The target was the ATP synthase epsilon chain from Mycoplasmatota.

Target sequence: MKNNSPTIHLFISTLEGVFFEKDVRSVSLRTVSGGQITFLPEHAPFMSNIEVGKLWINQPNDPDYKLCAIGGGLVYVDSKQIKIITDDIVDCNDIDLQRALKQRDKALSALRTSTHEDNTNIEIQLRKAISKIDIFQNH

Starting minibinder sequence: MTLIFRVVKESLAKAMGLAETKDPKLGREIIKSIKKYKDLMNKKQKNYFKKMLEYIILIVEMGPNDEKDRKELKRDAKETIKML

Backbone model:
């Protein structure tokens, strides 16, 4: 649209390779330390773990908008770049609903038999599955 | 399931813990694990761990760790990137 619209470089790394690398106008996600944040160019230095949930690139009305389910990870931000490393991210259009439903049911079953020591990992798996189901159904 | 997949999950959890606590021990544990298993990694796995080591460097540059711990962890991470 406008020449010189401010952008920031976004780099998202996964075990499968680079999920996304491009200059973008904004990135929105929920962080552990800062809650729900939209990062814009020239943001002050920030680092946090990522909460399970939505990650979206640019704004919903933009033709280059991208909505993803992210299952956690680490975000680093400075004035020039946003770097994310994660082991669980998927474009909303690539979510496998049947797999997410099975993951949810498996996590629920595991919670019924778990001790307190294992609850954190199982709860994370449950939240990941519920997040994907919600994003799939509402998109 | 596979050994390297487990190492990935454990290392990411430690990197997230390092970001939360700034405890350089967590960074050193990640590096030790990478060195132990590097010869079992394929190219994509090595690239993923290179990116994780770059994130460790960024974490220590932002953290309140004392300068000795910061310098040592940063140097070790950079040397480990060269091994991969």
């Amino acid at each position: 649209m406008k020449n010189n619209s401010p952008t920031i470089h976004l780099f998202i790394s996964t075990l499968e390779g680079v999920f996304f690398e491009k200059d973008v106008r904004s990135v929105s996600l929920r962080t552990v330390s800062g809650g729900q944040i939209t990062f814009l160019p020239e943001h002050a230095p920030f680092m946090s773990n990522i909460e399970v949930g939505k990650l979206w690139i640019n704004q919903p009305n933009d033709p280059d908008y991208k909505l993803c389910a992210i299952g956690g990870g680490l975000v680093y931000v400075d004035s020039k770049q946003i770097k994310i490393i994660t082991d669980d991210i998927v474009d909303c259009n690539d979510i496998d609903l049947q797999r997410a439903l099975k993951q949810r049911d498996k996590a629920l079953s595991a919670l019924r038999t778990s001790t307190h020591e294992d609850n954190t990992n199982i709860e994370i798996q449950l939240r990941k599955a519920i997040s994907k189901i919600d994003i799939f159904q509402n998109h | 399931m596979t050994l390297i997949f487990r190492v990935v999950k454990e290392s990411l959890a430690k990197a997230m813990g390092l970001a939360e606590t700034k405890d350089p021990k967590l960074g050193r544990e990640i590096i030790k694990s990478i060195k132990k298993y590097k010869d079992l990694m394929n190219k994509k796995q090595k690239n993923y761990f290179k990116k994780m080591l770059e994130y460790i460097i960024l974490i220590v540059e932002m953290g309140p760790n004392d300068e000795k711990d910061r310098k040592e962890l940063k140097r070790d991470a950079k040397e480990t990137i060269k091994m991969l």

Nothing was measured experimentally: all structures and binding effects were computational predictions.

## Mutant 1: Met16 and Lys51

The binder received leucine in place of Met16 and glycine in place of Lys51. Met16, on helix 1, had touched target Asn49 and Gly73, with a backbone hydrogen bond to Asn49; Lys51, on helix 3, had rested against target Phe11 and Ser13. Compared with the starting design, the first incumbent, this mutant showed a loss of predicted affinity.

Leu16 kept only the packing on Asn49, Gly51 left both of lysine's partners, and nearby contacts shifted. Either mutation could have been responsible.

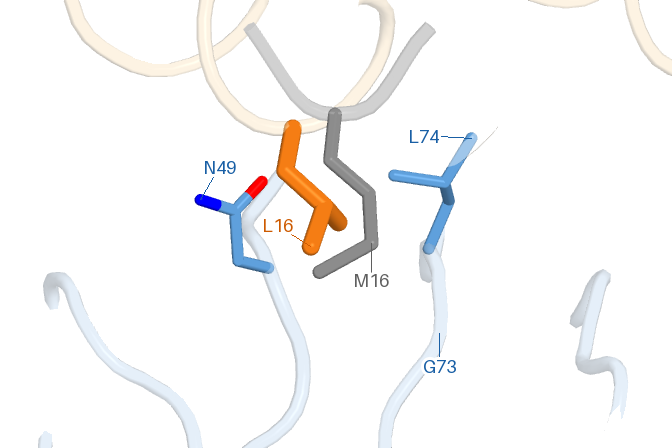
Leucine in place of Met16 near target Asn49, Gly73 and Leu74, with the old side chain gray, the new one orange and target residues blue. The close-ups each come from a single predicted structure, whose polar contacts are dashed; the description keeps to bonds found in a majority of the models.

## Mutant 2: Tyr48

Leucine was put in place of Tyr48, a helix 3 residue that had lain against target Thr14, Leu15 and Ile85. With this mutation, engagement with the target was predicted to be severely impaired. No reliable bound arrangement emerged, which suggested that a smaller aliphatic side chain could not replace the broad ring.

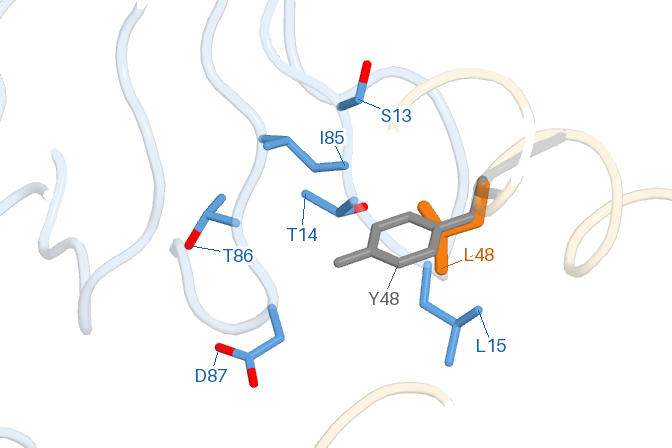
Leucine in place of Tyr48, overlaid on the incumbent's pose near target Thr14, Leu15 and Ile85.

## Mutant 3: Met16 and Glu20

Leucine in place of Met16 was paired with threonine in place of Glu20. Both original residues had hydrogen-bonded to target Asn49. So changed, the binder was expected to bind far less avidly, and it could not be placed with confidence. Disturbing both links to Asn49 may have loosened helix 1, although neither mutation was tested alone.

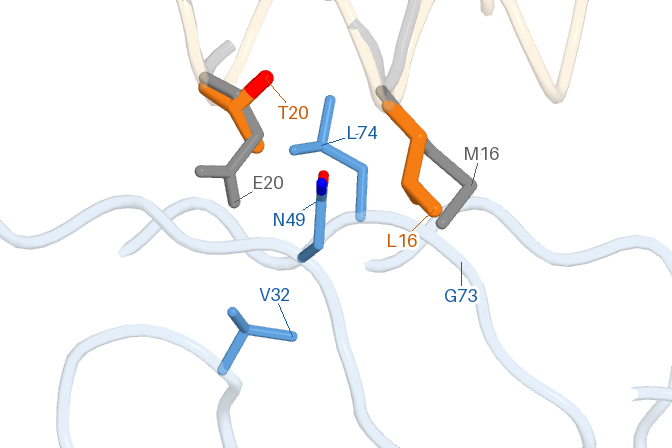
Leucine in place of Met16 and threonine in place of Glu20, overlaid on the incumbent's pose near target Asn49 and Gly73.

## Mutant 4: Leu58

This mutant had glutamate in place of Leu58, which had leaned on target Tyr76 from helix 3. It was predicted to bind about as strongly as the incumbent and was not kept. Glu58 still lay against Tyr76 and added a hydrogen bond to it, while binder Met62 lost touch with target Pro45. The gain and loss may have cancelled.

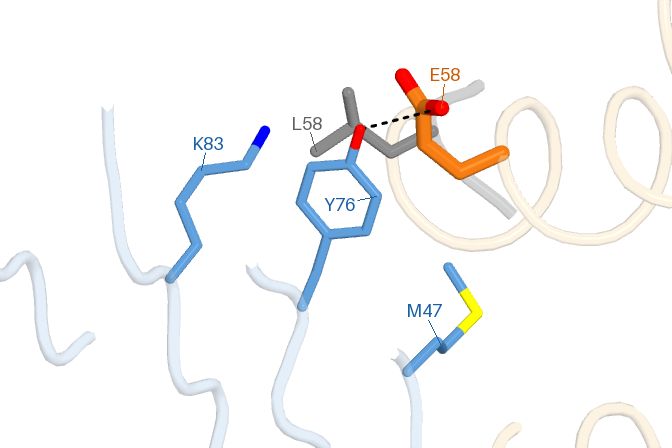
Glutamate in place of Leu58, with target Met47, Tyr76 and Lys83.

## Mutant 5: Lys9

Arginine stood in place of Lys9, the helix 1 residue that had formed a salt bridge with target Asp87. Relative to the incumbent, predicted affinity was essentially unchanged, and lysine stayed. Arg9 made no lasting target contact, so the bridge probably contributed little, as is common for ion pairs exposed to water.

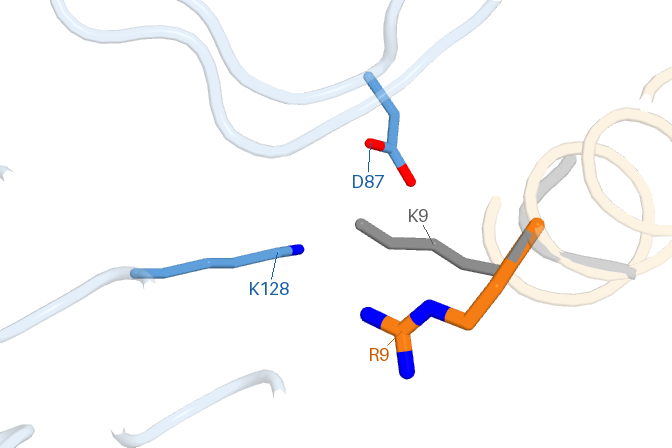
Arginine in place of Lys9, with target Asp87 and Lys128.

## Mutant 6: Leu12 and Tyr48

Histidine was put in place of both Leu12 and Tyr48. Leu12, on helix 1, had touched target Thr86 and Asp87, and Tyr48 had covered target Thr14, Leu15 and Ile85. Once the binder took on both, its modelled engagement was greatly impaired, with no dependable pose. The more polar histidines probably packed less well, though their separate effects were unknown.

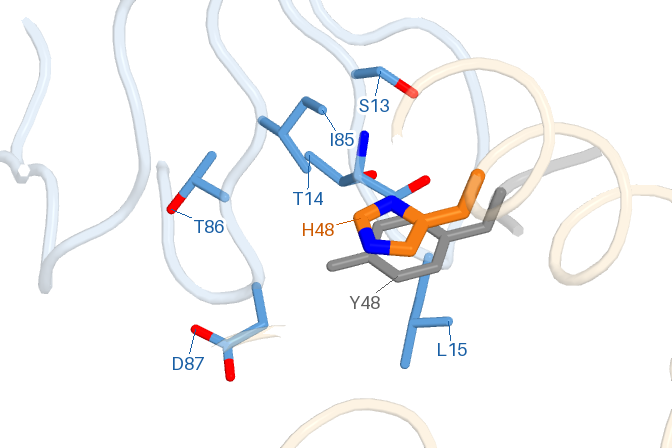
Histidine in place of Tyr48, with target Thr14, Leu15 and Ile85.

## Mutant 7: Glu54

The binder carried arginine in place of Glu54, the helix 3 salt-bridge partner of target Lys83. With this charge reversal, it was expected to bind much less avidly. The model gave no trustworthy complex, but a likely cause was that attraction to Lys83 had become repulsion.

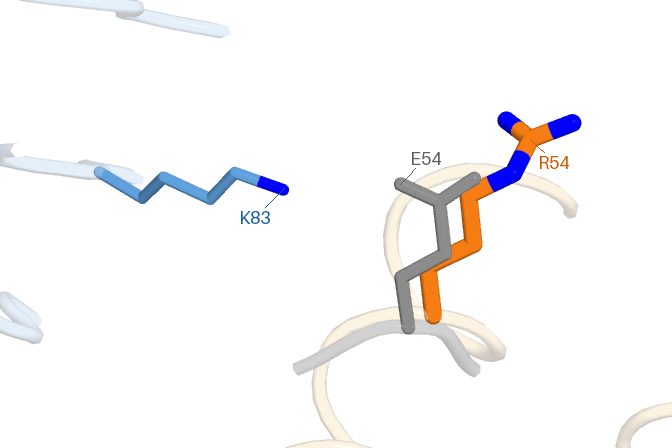
Arginine in place of Glu54, with target Lys83.

## Mutant 8: Tyr55 and Ile59

Glutamate in place of Tyr55 accompanied tyrosine in place of Ile59, both on helix 3. Tyr55 had sat on target Leu74, Lys83, Ile84 and Ile85, hydrogen-bonding to the Ile84 backbone, while Ile59 had touched target Met47. The mutant was predicted to bind far less strongly, and its position was uncertain. A charge on these largely nonpolar strands, crowding at position 59, or both could have explained this.

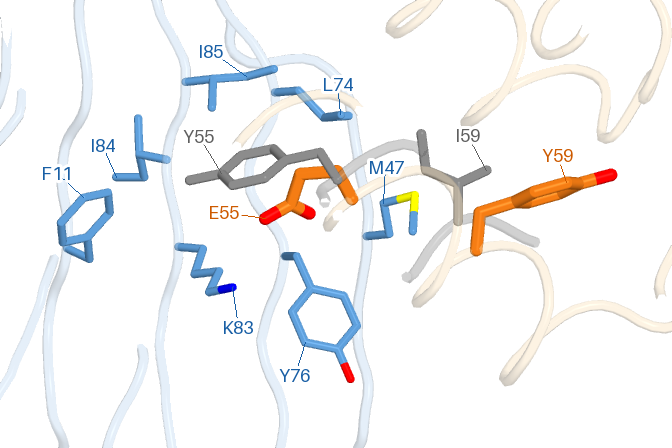
Glutamate in place of Tyr55 and tyrosine in place of Ile59, with target Met47, Leu74, Ile84 and Ile85.

## Mutant 9: Met52

Arginine was introduced in place of Met52, which had reached from helix 3 to target Ile85. Against the incumbent, this binder showed a large loss of computed affinity and had no convincing bound pose. A bulky, charged group was presumably hard to accommodate beside the hydrophobic isoleucine.

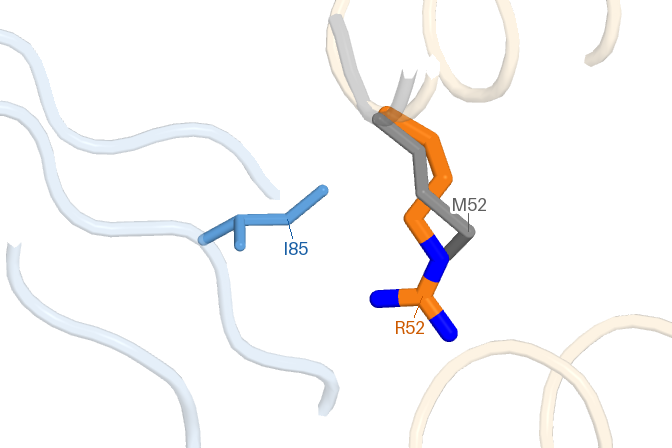
Arginine in place of Met52, overlaid on the incumbent's pose near target Ile85.

## Mutant 10: Lys9 and Met62

This mutant combined glutamate in place of Lys9, the partner of target Asp87, with glycine in place of Met62, which had spanned target Pro45, Phe46, Met47 and Tyr76 from helix 3. Its engagement was predicted to be impaired.

Neither new residue held a steady contact. Because mutant 5 had tolerated losing the salt bridge, the missing methionine seemed the likelier cause, although Glu9 might also have repelled Asp87.

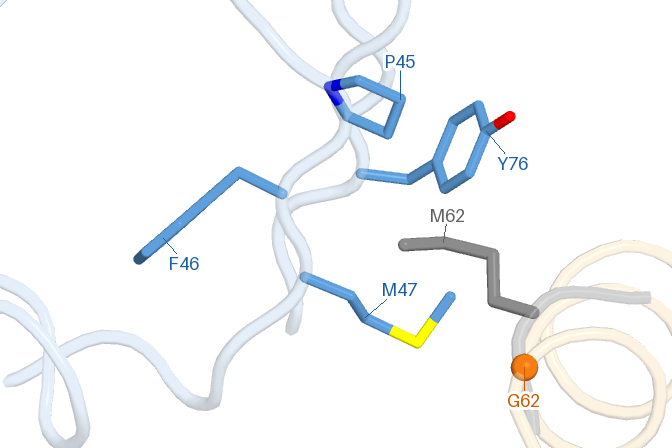
Glycine in place of Met62, with target Pro45, Phe46, Met47 and Tyr76.

## Mutant 11: Lys44 and Tyr48

Helix 3 received tyrosine in place of Lys44 and isoleucine in place of Tyr48. Lys44 had only grazed target Leu15 and Glu16, whereas Tyr48 had packed against target Thr14, Leu15 and Ile85. With this pair, the binder was expected to bind far less avidly, and no reliable pose was found. By analogy with mutant 2, losing Tyr48 may have been enough; the effect of Tyr44 remained unknown.

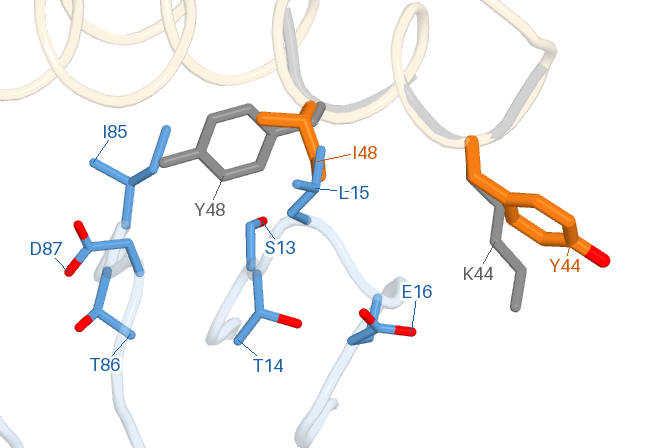
Isoleucine in place of Tyr48 and tyrosine in place of Lys44, overlaid on the incumbent's pose near target Leu15, Glu16 and Ile85.

## Mutant 12: Tyr48

The only mutation was threonine in place of Tyr48, again opposite target Thr14, Leu15 and Ile85. The binder was predicted to bind much less strongly and could not be confidently positioned. Threonine thus joined leucine, histidine and isoleucine, suggesting that this site needed tyrosine's reach and ring surface, perhaps with its hydroxyl.

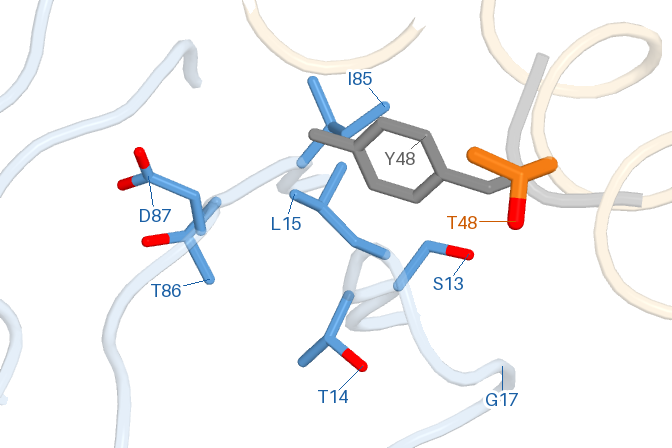
Threonine in place of Tyr48, with target Thr14, Leu15, Ile85 and Thr86.

## Mutant 13: Phe5 and Lys51

Glutamine in place of Phe5 came with aspartate in place of Lys51. Phe5, on helix 1, had touched target Leu15, and Lys51 had touched target Phe11 and Ser13. Compared with the incumbent, still the starting design, this mutant showed a large gain in predicted affinity, and both mutations were carried forward.

Asp51 kept lysine's partners and hydrogen-bonded to Ser13, while Gln5 only brushed target Leu15. Binder Tyr48 gained a hydrogen bond to the target Thr86 backbone, and binder Leu58 reached target Lys83. A short acceptor facing the serine hydroxyl was a plausible explanation, but neither mutation was isolated.

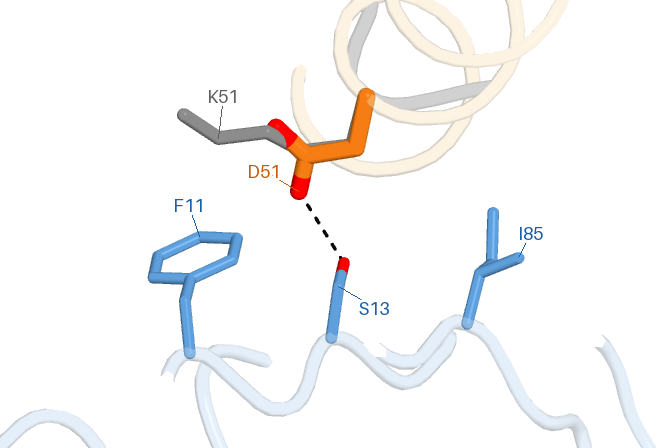
Aspartate in place of Lys51, with target Phe11, Ser13 and Ile85.

## Mutant 14: Ala15

Leucine was put in place of Ala15, a helix 1 residue with no persistent target contact. With it, engagement was predicted to be enhanced, and this mutant became the incumbent. The binder's new Leu15 settled against target Leu74, as did binder Ala19. The longer side chain probably filled a hydrophobic gap that alanine had left open.

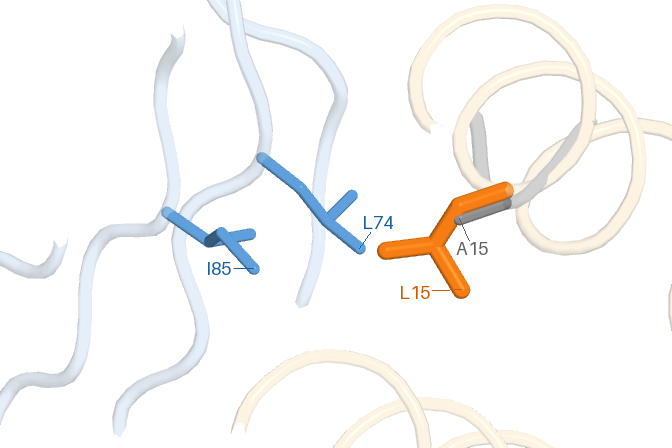
Leucine in place of Ala15, with target Leu74 and Ile85.

## Mutant 15: Gln45 and Asp51

Helix 3 took arginine in place of Gln45, which had touched target Leu15, and proline in place of Asp51, the partner of target Phe11 and Ser13. The resulting binder was expected to bind far less avidly.

Arg45 hydrogen-bonded to the backbone of target Leu15, but Pro51 scarcely reached Ser13. Proline could not reproduce aspartate's hydrogen bond and tends to distort helices, making it the likelier cause, though Arg45 could not be excluded.

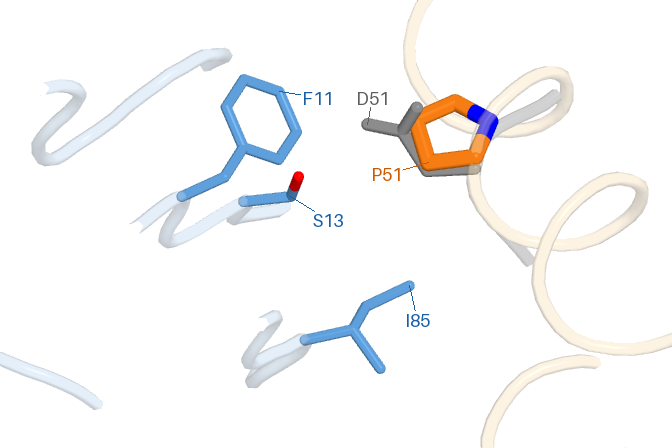
Proline in place of Asp51, with target Phe11, Ser13 and Ile85.

## Mutant 16: Met52

Alanine stood in place of Met52, which had rested on target Ile85. This binder was predicted to bind less strongly than the incumbent. Ala52 hardly met Ile85, and binder Tyr48 lost both its contact with target Ser13 and its hydrogen bond to target Thr86. Methionine therefore seemed to cover the isoleucine while also steadying the tyrosine one helical turn away.

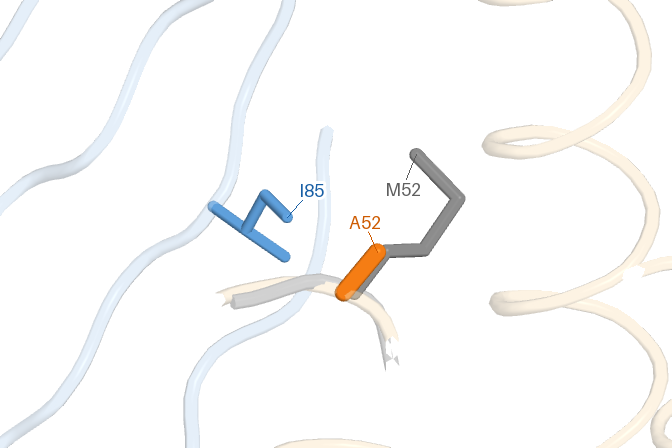
Alanine in place of Met52, with target Ile85.

## Mutant 17: Tyr55

The binder carried phenylalanine in place of Tyr55. In the incumbent, this tyrosine had touched target Met47, Leu74, Tyr76, Lys83 and Ile85 and hydrogen-bonded to the backbones of Lys83 and Ile84. By comparison, the mutant showed a gain in computed affinity and became the incumbent.

Phe55 gave up those hydrogen bonds and the Met47 contact, kept the other packing and also lay against Ile84. The hydroxyl's bonds may not have repaid the cost of removing it from water.

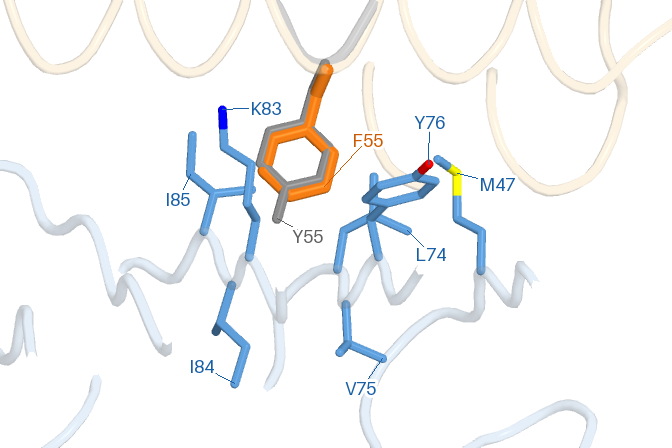
Phenylalanine in place of Tyr55, with target Leu74, Tyr76, Lys83, Ile84 and Ile85.

## Mutant 18: Met16

Arginine was introduced in place of Met16, which had touched target Asn49 and Gly73. Engagement was predicted to be roughly preserved, so the incumbent stayed. Arg16 retained those contacts and the backbone hydrogen bond, reached target Gly72, and added hydrogen bonds to Asn49 and the backbones of target Ile50 and Gly73. The cost of desolvating and ordering arginine may have offset these additions.

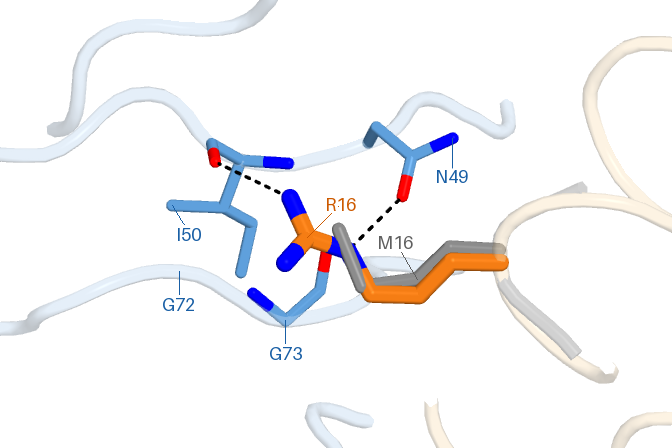
Arginine in place of Met16, with target Asn49, Ile50, Gly72 and Gly73.

## What the predictions favored

The best design was mutant 17, predicted to bind far more strongly than the start. It carried glutamine in place of Phe5, leucine in place of Ala15, aspartate in place of Lys51 and phenylalanine in place of Tyr55.

Final sequence: MTLIQRVVKESLAKLMGLAETKDPKLGREIIKSIKKYKDLMNKKQKNYFKDMLEFIILIVEMGPNDEKDRKELKRDAKETIKML

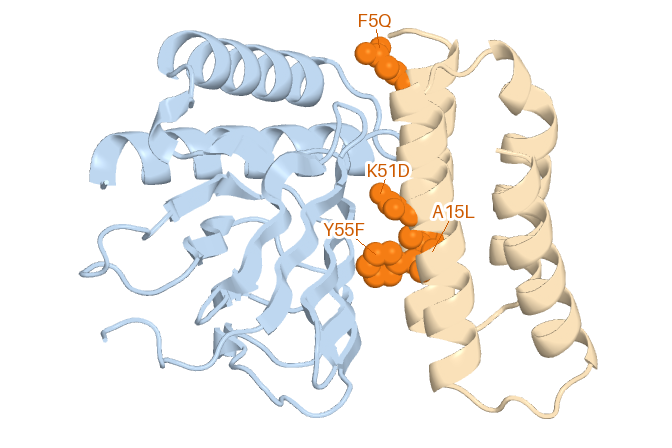
The final complex, with the target pale blue, the binder pale orange and the side chains that differed from the start as orange spheres.

In the confidently modelled final complex, binder helix 3 carried most of the interface. The predictions favored tyrosine at 48 between target Leu15 and Ile85, a long nonpolar side chain at 52 on Ile85, and phenylalanine at 55 over the target's strands. Beside this core, they favored an acid at 54 facing target Lys83 and, on evidence from paired mutations, aspartate at 51 facing target Ser13 and a large hydrophobic residue at 62.

On helix 1, the predictions favored leucine at 15 against target Leu74 and, less certainly, residues at 16 and 20 that kept their hydrogen bonds to target Asn49. Arginine at 9 or 16 and glutamate at 58 were tolerated without predicted benefit.

The changes to avoid were smaller residues at 48, arginine or alanine at 52, and positive charge at 54. Glycine or proline at 51, glutamate at 55 and glycine at 62 were also suspect, although each appeared only alongside another mutation.